# Shaping a minibinder against a Spiroplasma DnaD family protein

The binder covers a mostly helical surface of a DnaD family protein from an unclassified Spiroplasma, reaching from a polar stretch to a cluster of aromatic side chains near the end of the target chain. Every structure and binding effect described here is a computational prediction, not a measurement.

Target sequence: MFELLQRGLVSHSSLLINYYSAIGMNENQLVIALIVLKHSNGNNRVFTPKDFGQYMSISESNIDQEISDLAEKNLIKVNFKTNVILISPMMKKIISHIEAERTVYKDDIQYKFVQEYLNIKLTEREIGILNSYVESGVSRPKMNDLMKTSECDDFASLITVLKNAKSELKKVFTKYDWNA

Starting binder, 93 residues: SSPEERAVAPMSLEEMESLLELSALMAEHMGEQAREMAEIGSPKAQELRELAQELAVLVSMLRRYRDEGDVDRMREVLVDAHRAGKEWLERFL

In silico complex, binder last:
């Protein structure tokens, strides 16, 4: 279960279903979030209470109240020009909640390949550092390849290699600014 | 545009095609990055996914306008693609 969730084999909708109540959402708000997630792929949808009403058993007035409550709780962001609803705030909150719980299920799964190769036990701080490189575009498969081809022998040498990889990635795409 | 300062000549079709291909590569990398961020539970994953989807739509539009020969629309869309790509470089890379 947790390995599938942490490896991203479980969709954002599965994260919502498992954790919506932990971040203060009710079931109507869960359904609203799932509708936004499902319909945000590639179709520029304007979301009105009527749009949700075709999928939900509650009134458009109740839907509007639930959307307002979500916005008041900082769980959604609404672009009033386009009526686009963004759910990234609630996803950030779910992930923060999961991170608070993970002290029990420790992260061996997530970076087991690093722990085995370097023969170390990663601390929470070290896992946070590795997460920052994943967030900066250095995937865990790439991290594994770099660690092995550079024959890293400790955490510090791994971080040196990851820092260089991040820098090289930036150089590849810096040319995108055709006016600078 | 004022004549002599026109070091800002319109991009050539060849330049626009190169930027289209770079934008497509960028959208692919952004999508892969967002999936990896979701796997580690990053709260930023959804924001990047949304930006990646925006750029992917813009790339699709660029390809359509290139195939139709609509160079003026292609230039307009490249402005939006540049903004999305620059946001990625500044916020996620």
């Amino acid at each position: 279960m947790f390995e599938l969730l942490q490896r991203g084999l479980v969709s954002h909708s599965s994260l919502l279903i498992n954790y919506y109540s932990a971040i203060g959402m009710n079931e109507n708000q869960l359904v609203i979030a799932l509708i936004v997630l499902k319909h945000s792929n590639g179709n520029n949808r304007v979301f009105t209470p009527k749009d949700f009403g075709q999928y939900m058993s509650i009134s458009e007035s109740n839907i509007d109240q639930e959307i307002s409550d979500l916005a008041e709780k900082n769980l959604i962001k609404v672009n009033f020009k386009t009526n686009v609803i963004l759910i990234s705030p609630m996803m950030k909150k779910i992930i923060s909640h999961i991170e608070a719980e993970r002290t029990v299920y420790k992260d061996d799964i997530q970076y087991k390949f690093v722990q085995e190769y370097l023969n170390i036990k990663l601390t929470e701080r070290e896992i946070g550092i590795l997460n920052s490189y994943v967030e900066s575009g250095v995937s865990r498969p790439k991290m594994n390849d770099l660690m092995k081809t550079s024959e890293c022998d400790d955490f510090a040498s791994l971080i040196t290699v990851l820092k260089n990889a991040k820098s090289e990635l930036k150089k590849v795409f810096t040319k995108y600014d055709w006016n600078a | 545009s004022s004549p002599e300062e026109r070091a800002v000549a319109p991009m050539s079709l060849e330049e626009m095609e190169s930027l289209l291909e770079l934008s497509a590569l960028m959208a692919e990398h952004m999508g892969e990055q967002a999936r990896e961020m979701a796997e580690i539970g990053s709260p930023k994953a959804q924001e990047l996914r949304e930006l990646a989807q925006e750029l992917a739509v813009l790339v699709s539009m660029l390809r359509r306008y290139r195939d139709e020969g609509d160079v003026d629309r292609m230039r307009e869309v490249l402005v939006d693609a540049h903004r999305a790509g620059k946001e990625w470089l500044e916020r996620f890379l």

The binder's helix 2 runs from target W178, Y176 and F173 to target E135 and R140. Helix 4 also meets the aromatics, while helix 3 touches a separate patch around target S88. Each step alters the binder and is compared with the working design, the best one so far.

## Around the turn between helices 2 and 3

Q: Does L19→I/I40→S/S42→H strengthen or weaken the complex with the target?

A: It is predicted to weaken it greatly, leaving no reliable pose. In the working design, binder L19 rests on target W178, binder I40 lies against target Q110, N131, V134 and R140, and binder S42 hydrogen-bonds to target E135. Serine would supply little of isoleucine's nonpolar surface, though any of the changes could be responsible.

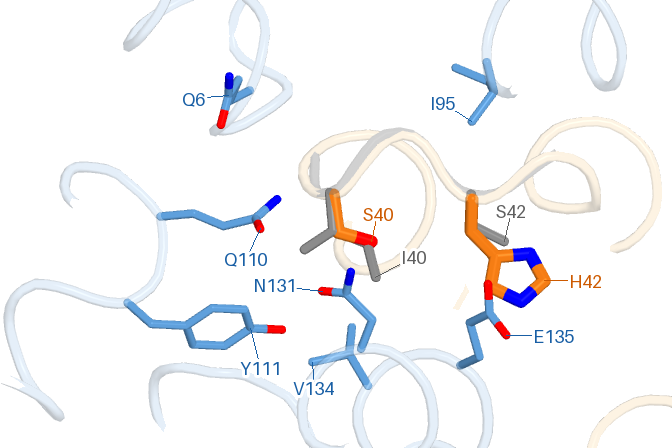
I40→S and S42→H on the earlier pose near target N131, V134 and E135, with old side chains gray, new ones orange and target residues blue. Dashes in these pictures mark polar contacts in a single prediction; a bond that most other predictions lack is treated as absent in the text.

Q: Any binding benefit from Q33→G/I40→M/K44→L?

A: None; the prediction is a serious liability, with no dependable placement. Binder Q33 hydrogen-bonds to the backbone of target E135, which a glycine has no side chain to do. Methionine keeps position 40 nonpolar but is longer and more flexible, and leucine removes a positive charge near target E135.

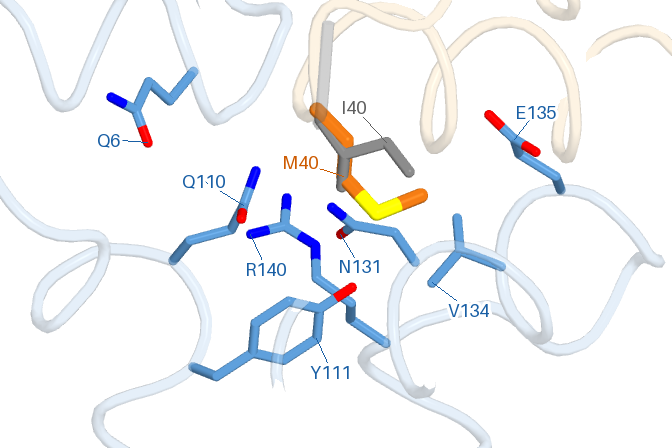
I40→M on the earlier pose near target N131, V134 and R140.

Q: What is the consequence of Q46→M/L93→M for target engagement?

A: Probably no change, by the prediction, so the working design stays. Binder M46 meets target H12, I87, S88 and M91 as glutamine does, and binder M93 still lies on target L169 and K170. Helix 3 adds contacts while binder I40 loses a backbone hydrogen bond to target Q110, to no net effect.

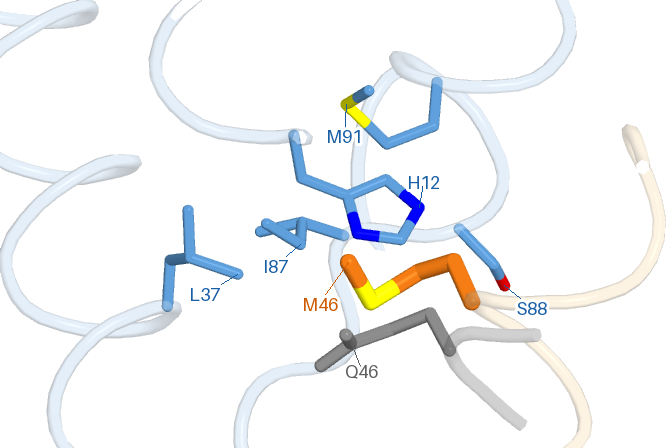
Q46→M beside target H12, I87, S88 and M91.

Q: Could you advise whether Q33→L/E50→Q weakens or strengthens the binder's grip?

A: The computed grip weakens sharply, and no trustworthy pose emerges. Leucine cannot reproduce the hydrogen bond from binder Q33 to the backbone of target E135, a plausible cost. Binder E50, which touches target L86, loses its charge at the same time, so the cause is not isolated.

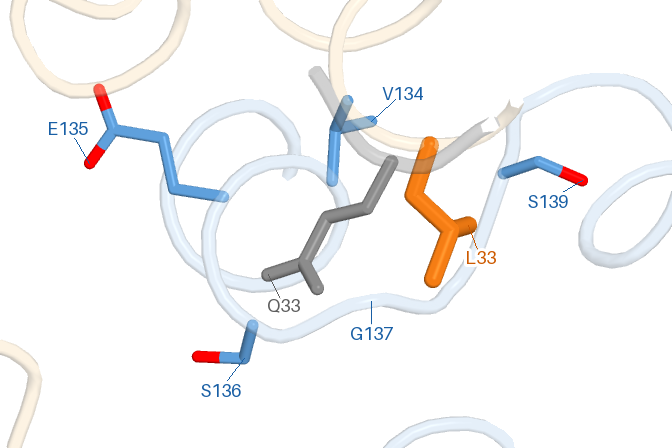
Q33→L on the earlier pose near target E135 and G137.

Q: Is S42→A/L93→V something I'd regret ordering, binding-wise?

A: Not really; predicted binding is about the same, and the pair is not kept. Binder A42 touches target E135 without serine's hydrogen bond. In a shifted pose, binder V93 stays on target L169 and K170 and makes backbone hydrogen bonds to target S136 and K166. The serine's bond may be dispensable, or these gains may offset it.

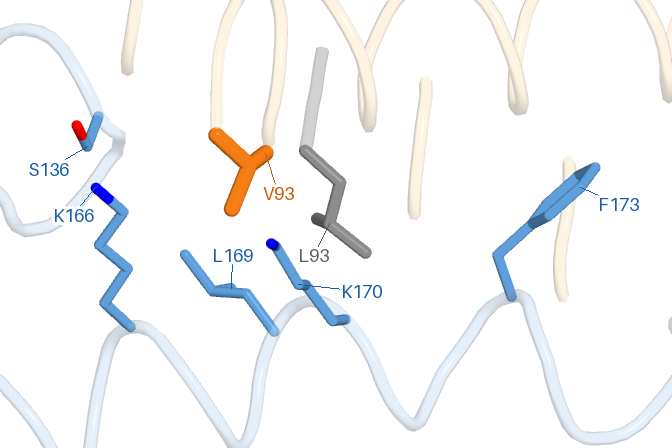
L93→V among target S136, K166, L169 and K170.

## Helices 2 and 4 and the adjoining turn

Q: Does the K44→R/W88→F variant represent an improvement in binding?

A: Yes, a predicted improvement, and it becomes the working design. Binder F88 lies against target F173, as tryptophan does, and R44, like lysine, only grazes target E135. The pose shifts: binder H29 reaches target G137, and binder I40 trades target Q110 for I109. The smaller ring may let the helices settle better, but neither change is tested alone.

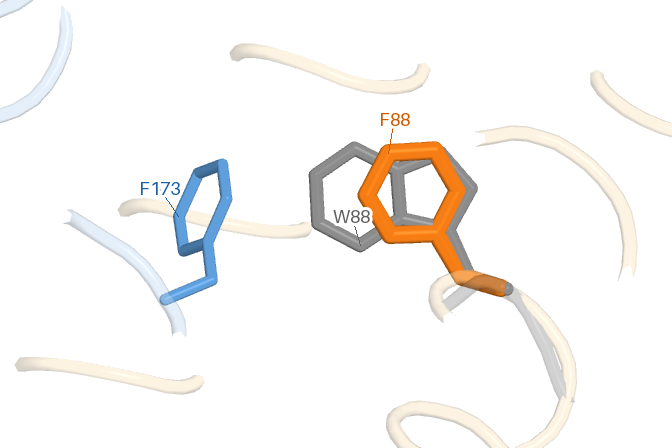
W88→F beside target F173, with the old binder laid onto the new pose.

Q: Does E28→H/I40→T strengthen or weaken the complex?

A: It weakens the modelled complex considerably. Binder E28 hydrogen-bonds to the backbone of target S11, whereas histidine finds no lasting partner. Binder I40 spans target I109, N131, V134 and R140, but in the shifted pose threonine keeps only V134. It shares isoleucine's branching, yet is probably too small and polar here.

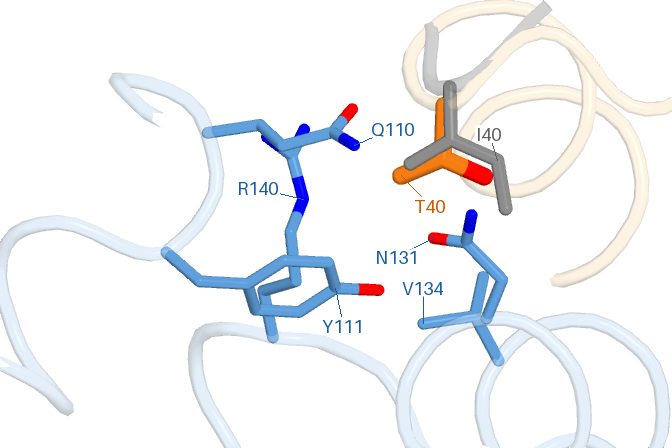
I40→T near target N131, V134 and R140, with the old binder laid onto the new pose.

Q: Any binding benefit from K86→Q/L93→Y?

A: None; it is a predicted liability. Binder position 86 is marginal either way, brushing target Y176 before and D177 after. Binder Y93 gains a hydrogen bond to the backbone of target S136 but loses leucine's contact with target F173, as does binder L22. The new bond may not repay that nonpolar packing.

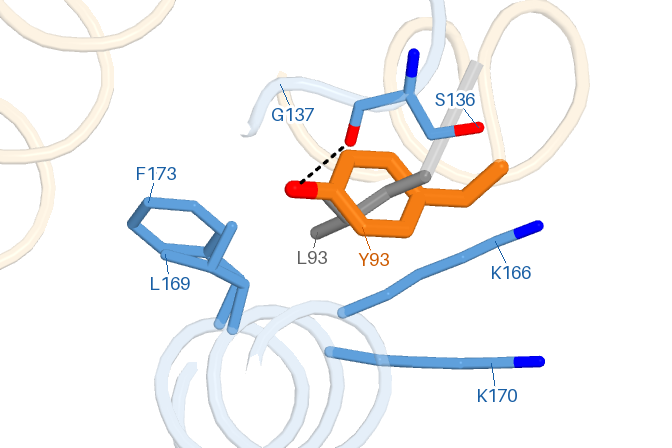
L93→Y near target S136, L169, K170 and F173.

Q: What does R44→M/F92→I mean for target engagement?

A: Much weaker engagement is predicted, without a credible pose. Binder R44 only skims target E135, and binder F92 skims target E135 and S136, so contacts do not explain this. Lost charge attraction or disturbed packing within the binder are possibilities.

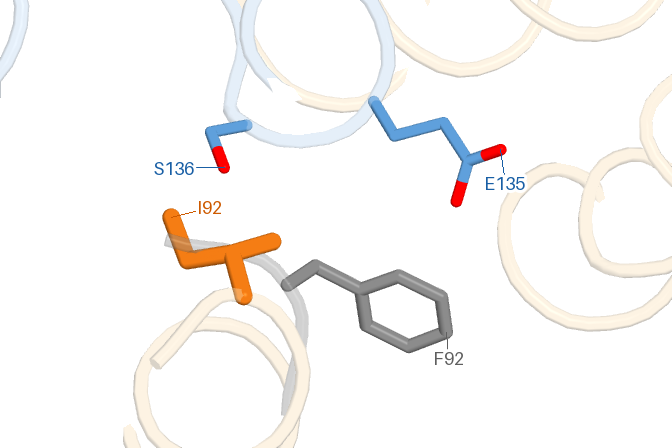
F92→I on the earlier pose near target E135 and S136.

Q: Could you tell me whether L25→A/L55→A weakens or strengthens the grip?

A: It weakens the predicted grip. Binder L25 presses on target S14 and F173, while alanine scarcely reaches F173, and the pose shifts. Binder position 55 has no regular target contact in either form, though shortening it could loosen the binder's own fold.

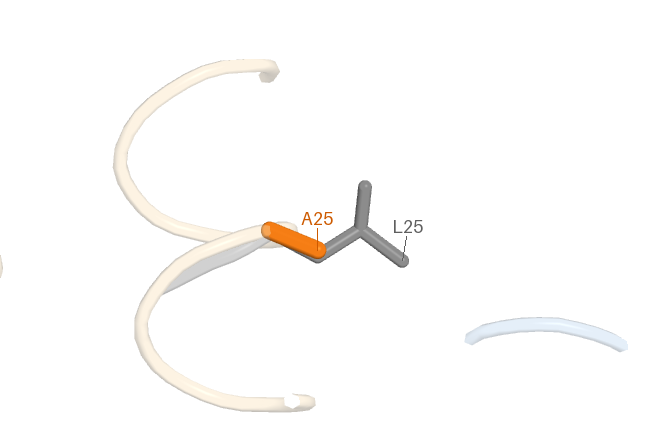
L25→A, with the old binder laid onto the new pose and no target residue near enough to draw.

Q: Would I regret ordering S42→T/F92→S?

A: Probably; computed binding gets far worse, and no convincing pose remains. Threonine keeps the hydroxyl that binder S42 offers target E135 but adds a methyl group, which might crowd the turn. Binder F92 is replaced in step 9's large setback too, hinting that its ring matters despite little target contact.

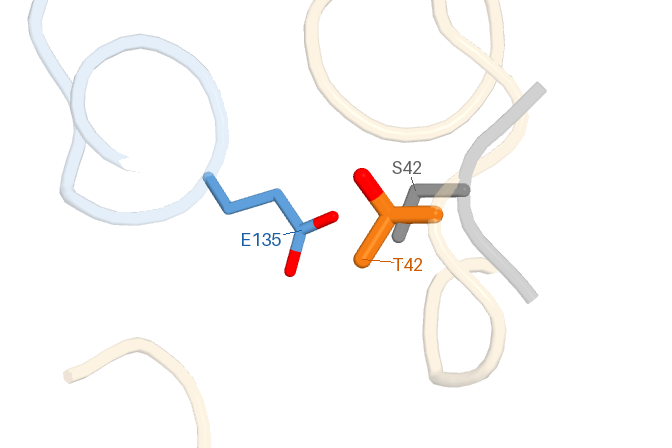
S42→T on the earlier pose beside target E135.

## The rim and outer faces

Q: Is P10→G/E17→L/S60→Q an improvement in binding?

A: Yes, predicted binding improves, and all three changes enter the working design. None of these positions holds a target contact before or after, so the effect seems indirect. As the pose shifts, binder M11 reaches target Y176, binder M26 reaches target W178, and binder H82 hydrogen-bonds to target Y176. Binder I40 and L89 lose target I109 and F173, respectively.

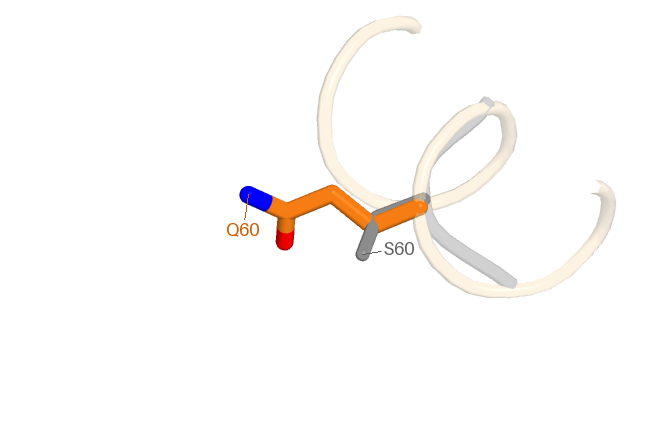
S60→Q, with the old binder laid onto the new pose and no target residue near enough to draw.

Q: Does S23→V/R63→Q strengthen or weaken the complex?

A: It strengthens the predicted complex, and both changes are carried forward. Binder position 23 only brushes target W178 as either residue, and position 63 has no steady partner. Valine may suit an aromatic neighbor better than serine does, but the contacts show no clear cause.

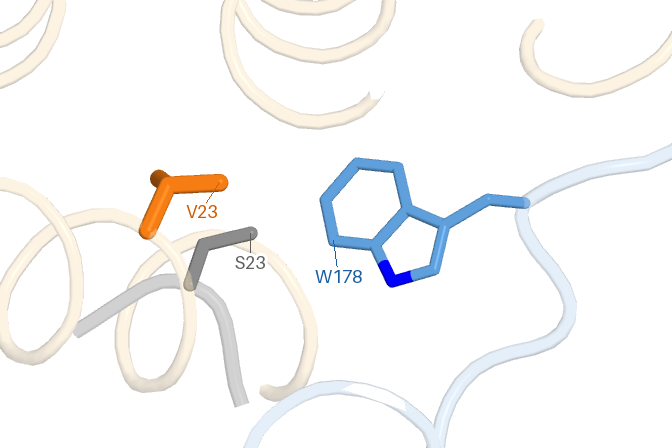
S23→V beside target W178.

## The faces of helices 2 and 4

Q: Any binding benefit from L19→Y/H29→L/I40→N?

A: None; it is a major predicted liability, and the binder sits differently. Binder position 19 leaves target Y176 and W178 for R102. Position 29 leaves target G137, L169 and F173 for S88, M91 and K92. Polar N40 holds none of isoleucine's contacts with target N131, V134 and R140. The new contacts reflect that relocation and need not mean a better local fit.

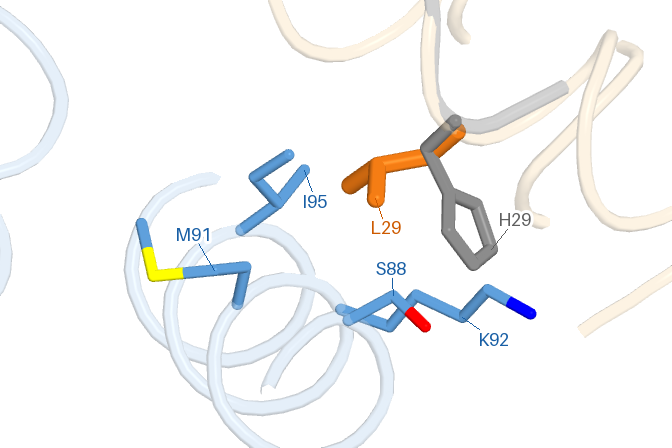
H29→L near target S88, M91 and K92, with the old binder laid onto the new pose.

Q: How should L89→A/L93→M affect target engagement?

A: Essentially no change is expected, so the working design stands. Binder A89 still meets target W178, suggesting that leucine's bulk is unnecessary there. Binder M93 keeps target K170 and F173 but lets go of L169, and binder F88 slips off target F173.

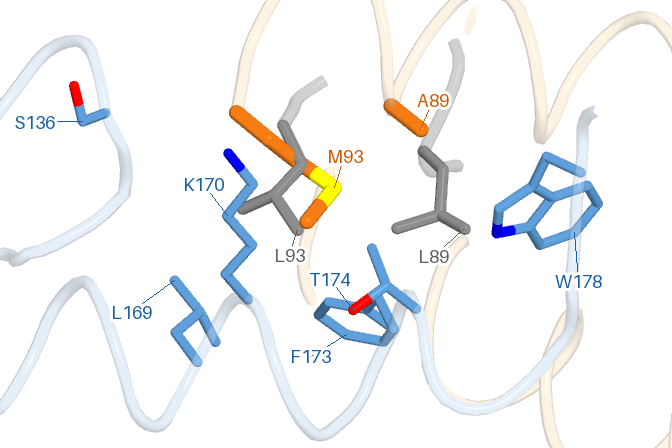
L89→A and L93→M near target K170, F173 and W178.

Q: Could you advise whether I40→L/R49→E/H82→D weakens or strengthens the grip?

A: The predicted grip is far weaker, with no reliable placement. Leucine branches differently from binder I40 and may fit poorly against target V134. Aspartate removes the binder H82 ring that lies on target Y176 and W178, putting a charge beside those aromatics. Binder R49 has no regular target partner to lose.

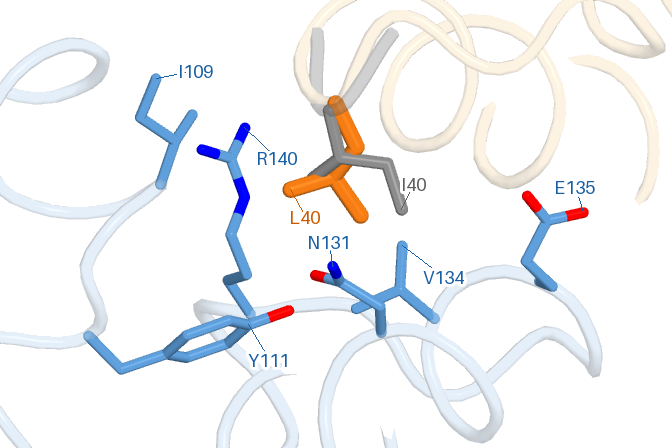
I40→L on the earlier pose near target N131, V134 and R140.

Q: Is H82→F/K86→V an order I'd regret?

A: Probably; modelled binding drops steeply, and the pose becomes uncertain. Phenylalanine keeps a ring at binder position 82 but cannot make histidine's hydrogen bond to target Y176. Valine lacks the long chain that binder K86 lays on target W178. Either loss could matter.

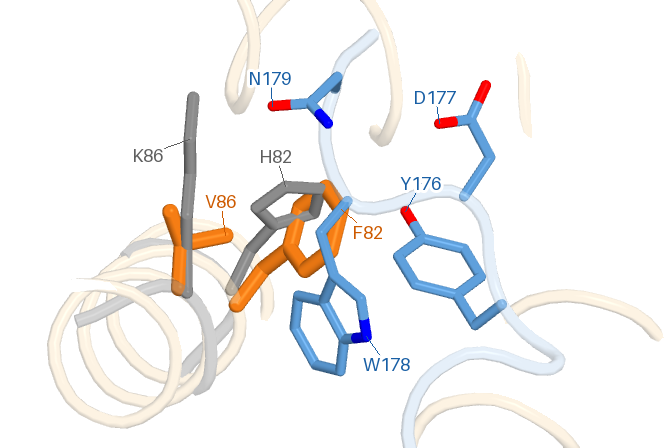
H82→F and K86→V on the earlier pose near target Y176 and W178.

Q: Does the A7→G/L25→Q/R44→Q variant improve binding?

A: No, it is a large predicted regression. Binder Q25 gives up leucine's packing on target F173 and merely grazes target L169, while binder F88 and K86 lose target F173 and W178, respectively. Binder G7 stays peripheral, and Q44 loses arginine's faint contact with target E135. Together with step 10, this suggests that position 25 needs a sizable nonpolar side chain.

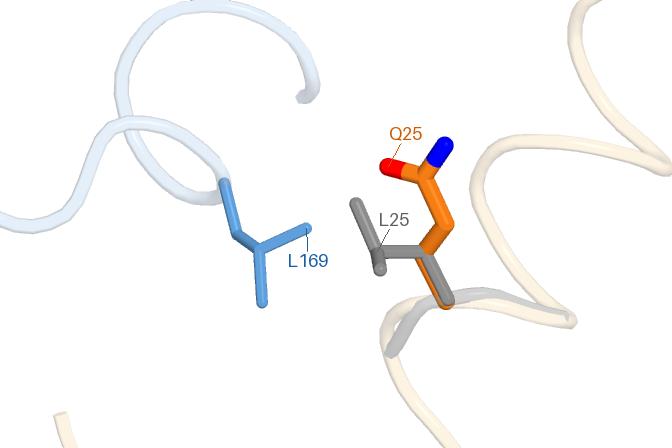
L25→Q near target L169, with the old binder laid onto the new pose.

## The whole interface

The best design comes from step 13 and carries P10→G/E17→L/S23→V/K44→R/S60→Q/R63→Q/W88→F. It is predicted to bind far better than the start, with a confidently modelled interface.

Final binder: SSPEERAVAGMSLEEMLSLLELVALMAEHMGEQAREMAEIGSPRAQELRELAQELAVLVQMLQRYRDEGDVDRMREVLVDAHRAGKEFLERFL

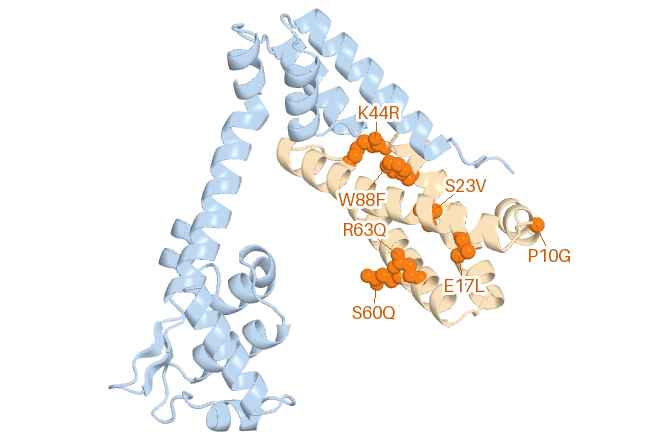
The final complex, with the target pale blue, the binder pale orange and side chains that differ from the start as orange spheres.

The predictions favor a broad, largely nonpolar cover for target F173, Y176 and W178. Binder M11, L19, L22, L25, M26, F88, L89 and L93 provide it, helped by the H29 ring and the long chain of K86. Binder H82 adds a ring that can also hydrogen-bond to target Y176.

At the other end, the predictions favor isoleucine at binder position 40, against target N131, V134 and R140. Nearby, binder Q33 bonds to the backbone of target E135, and binder E36 forms a salt bridge with target R140, although E36 is never varied. Small residues suit binder position 42, methionine or valine is tolerated at 93, and alanine is tolerated at 89.

The predictions argue against replacing binder I40, Q33, H82 or F92, against a small or polar residue at 25, and against removing the positive charge at 44. Each such variant fares worse, but always alongside other changes, so these cautions are inferences. The predicted gains come from changes that largely preserve the central contacts, most of them at the rim or away from the target.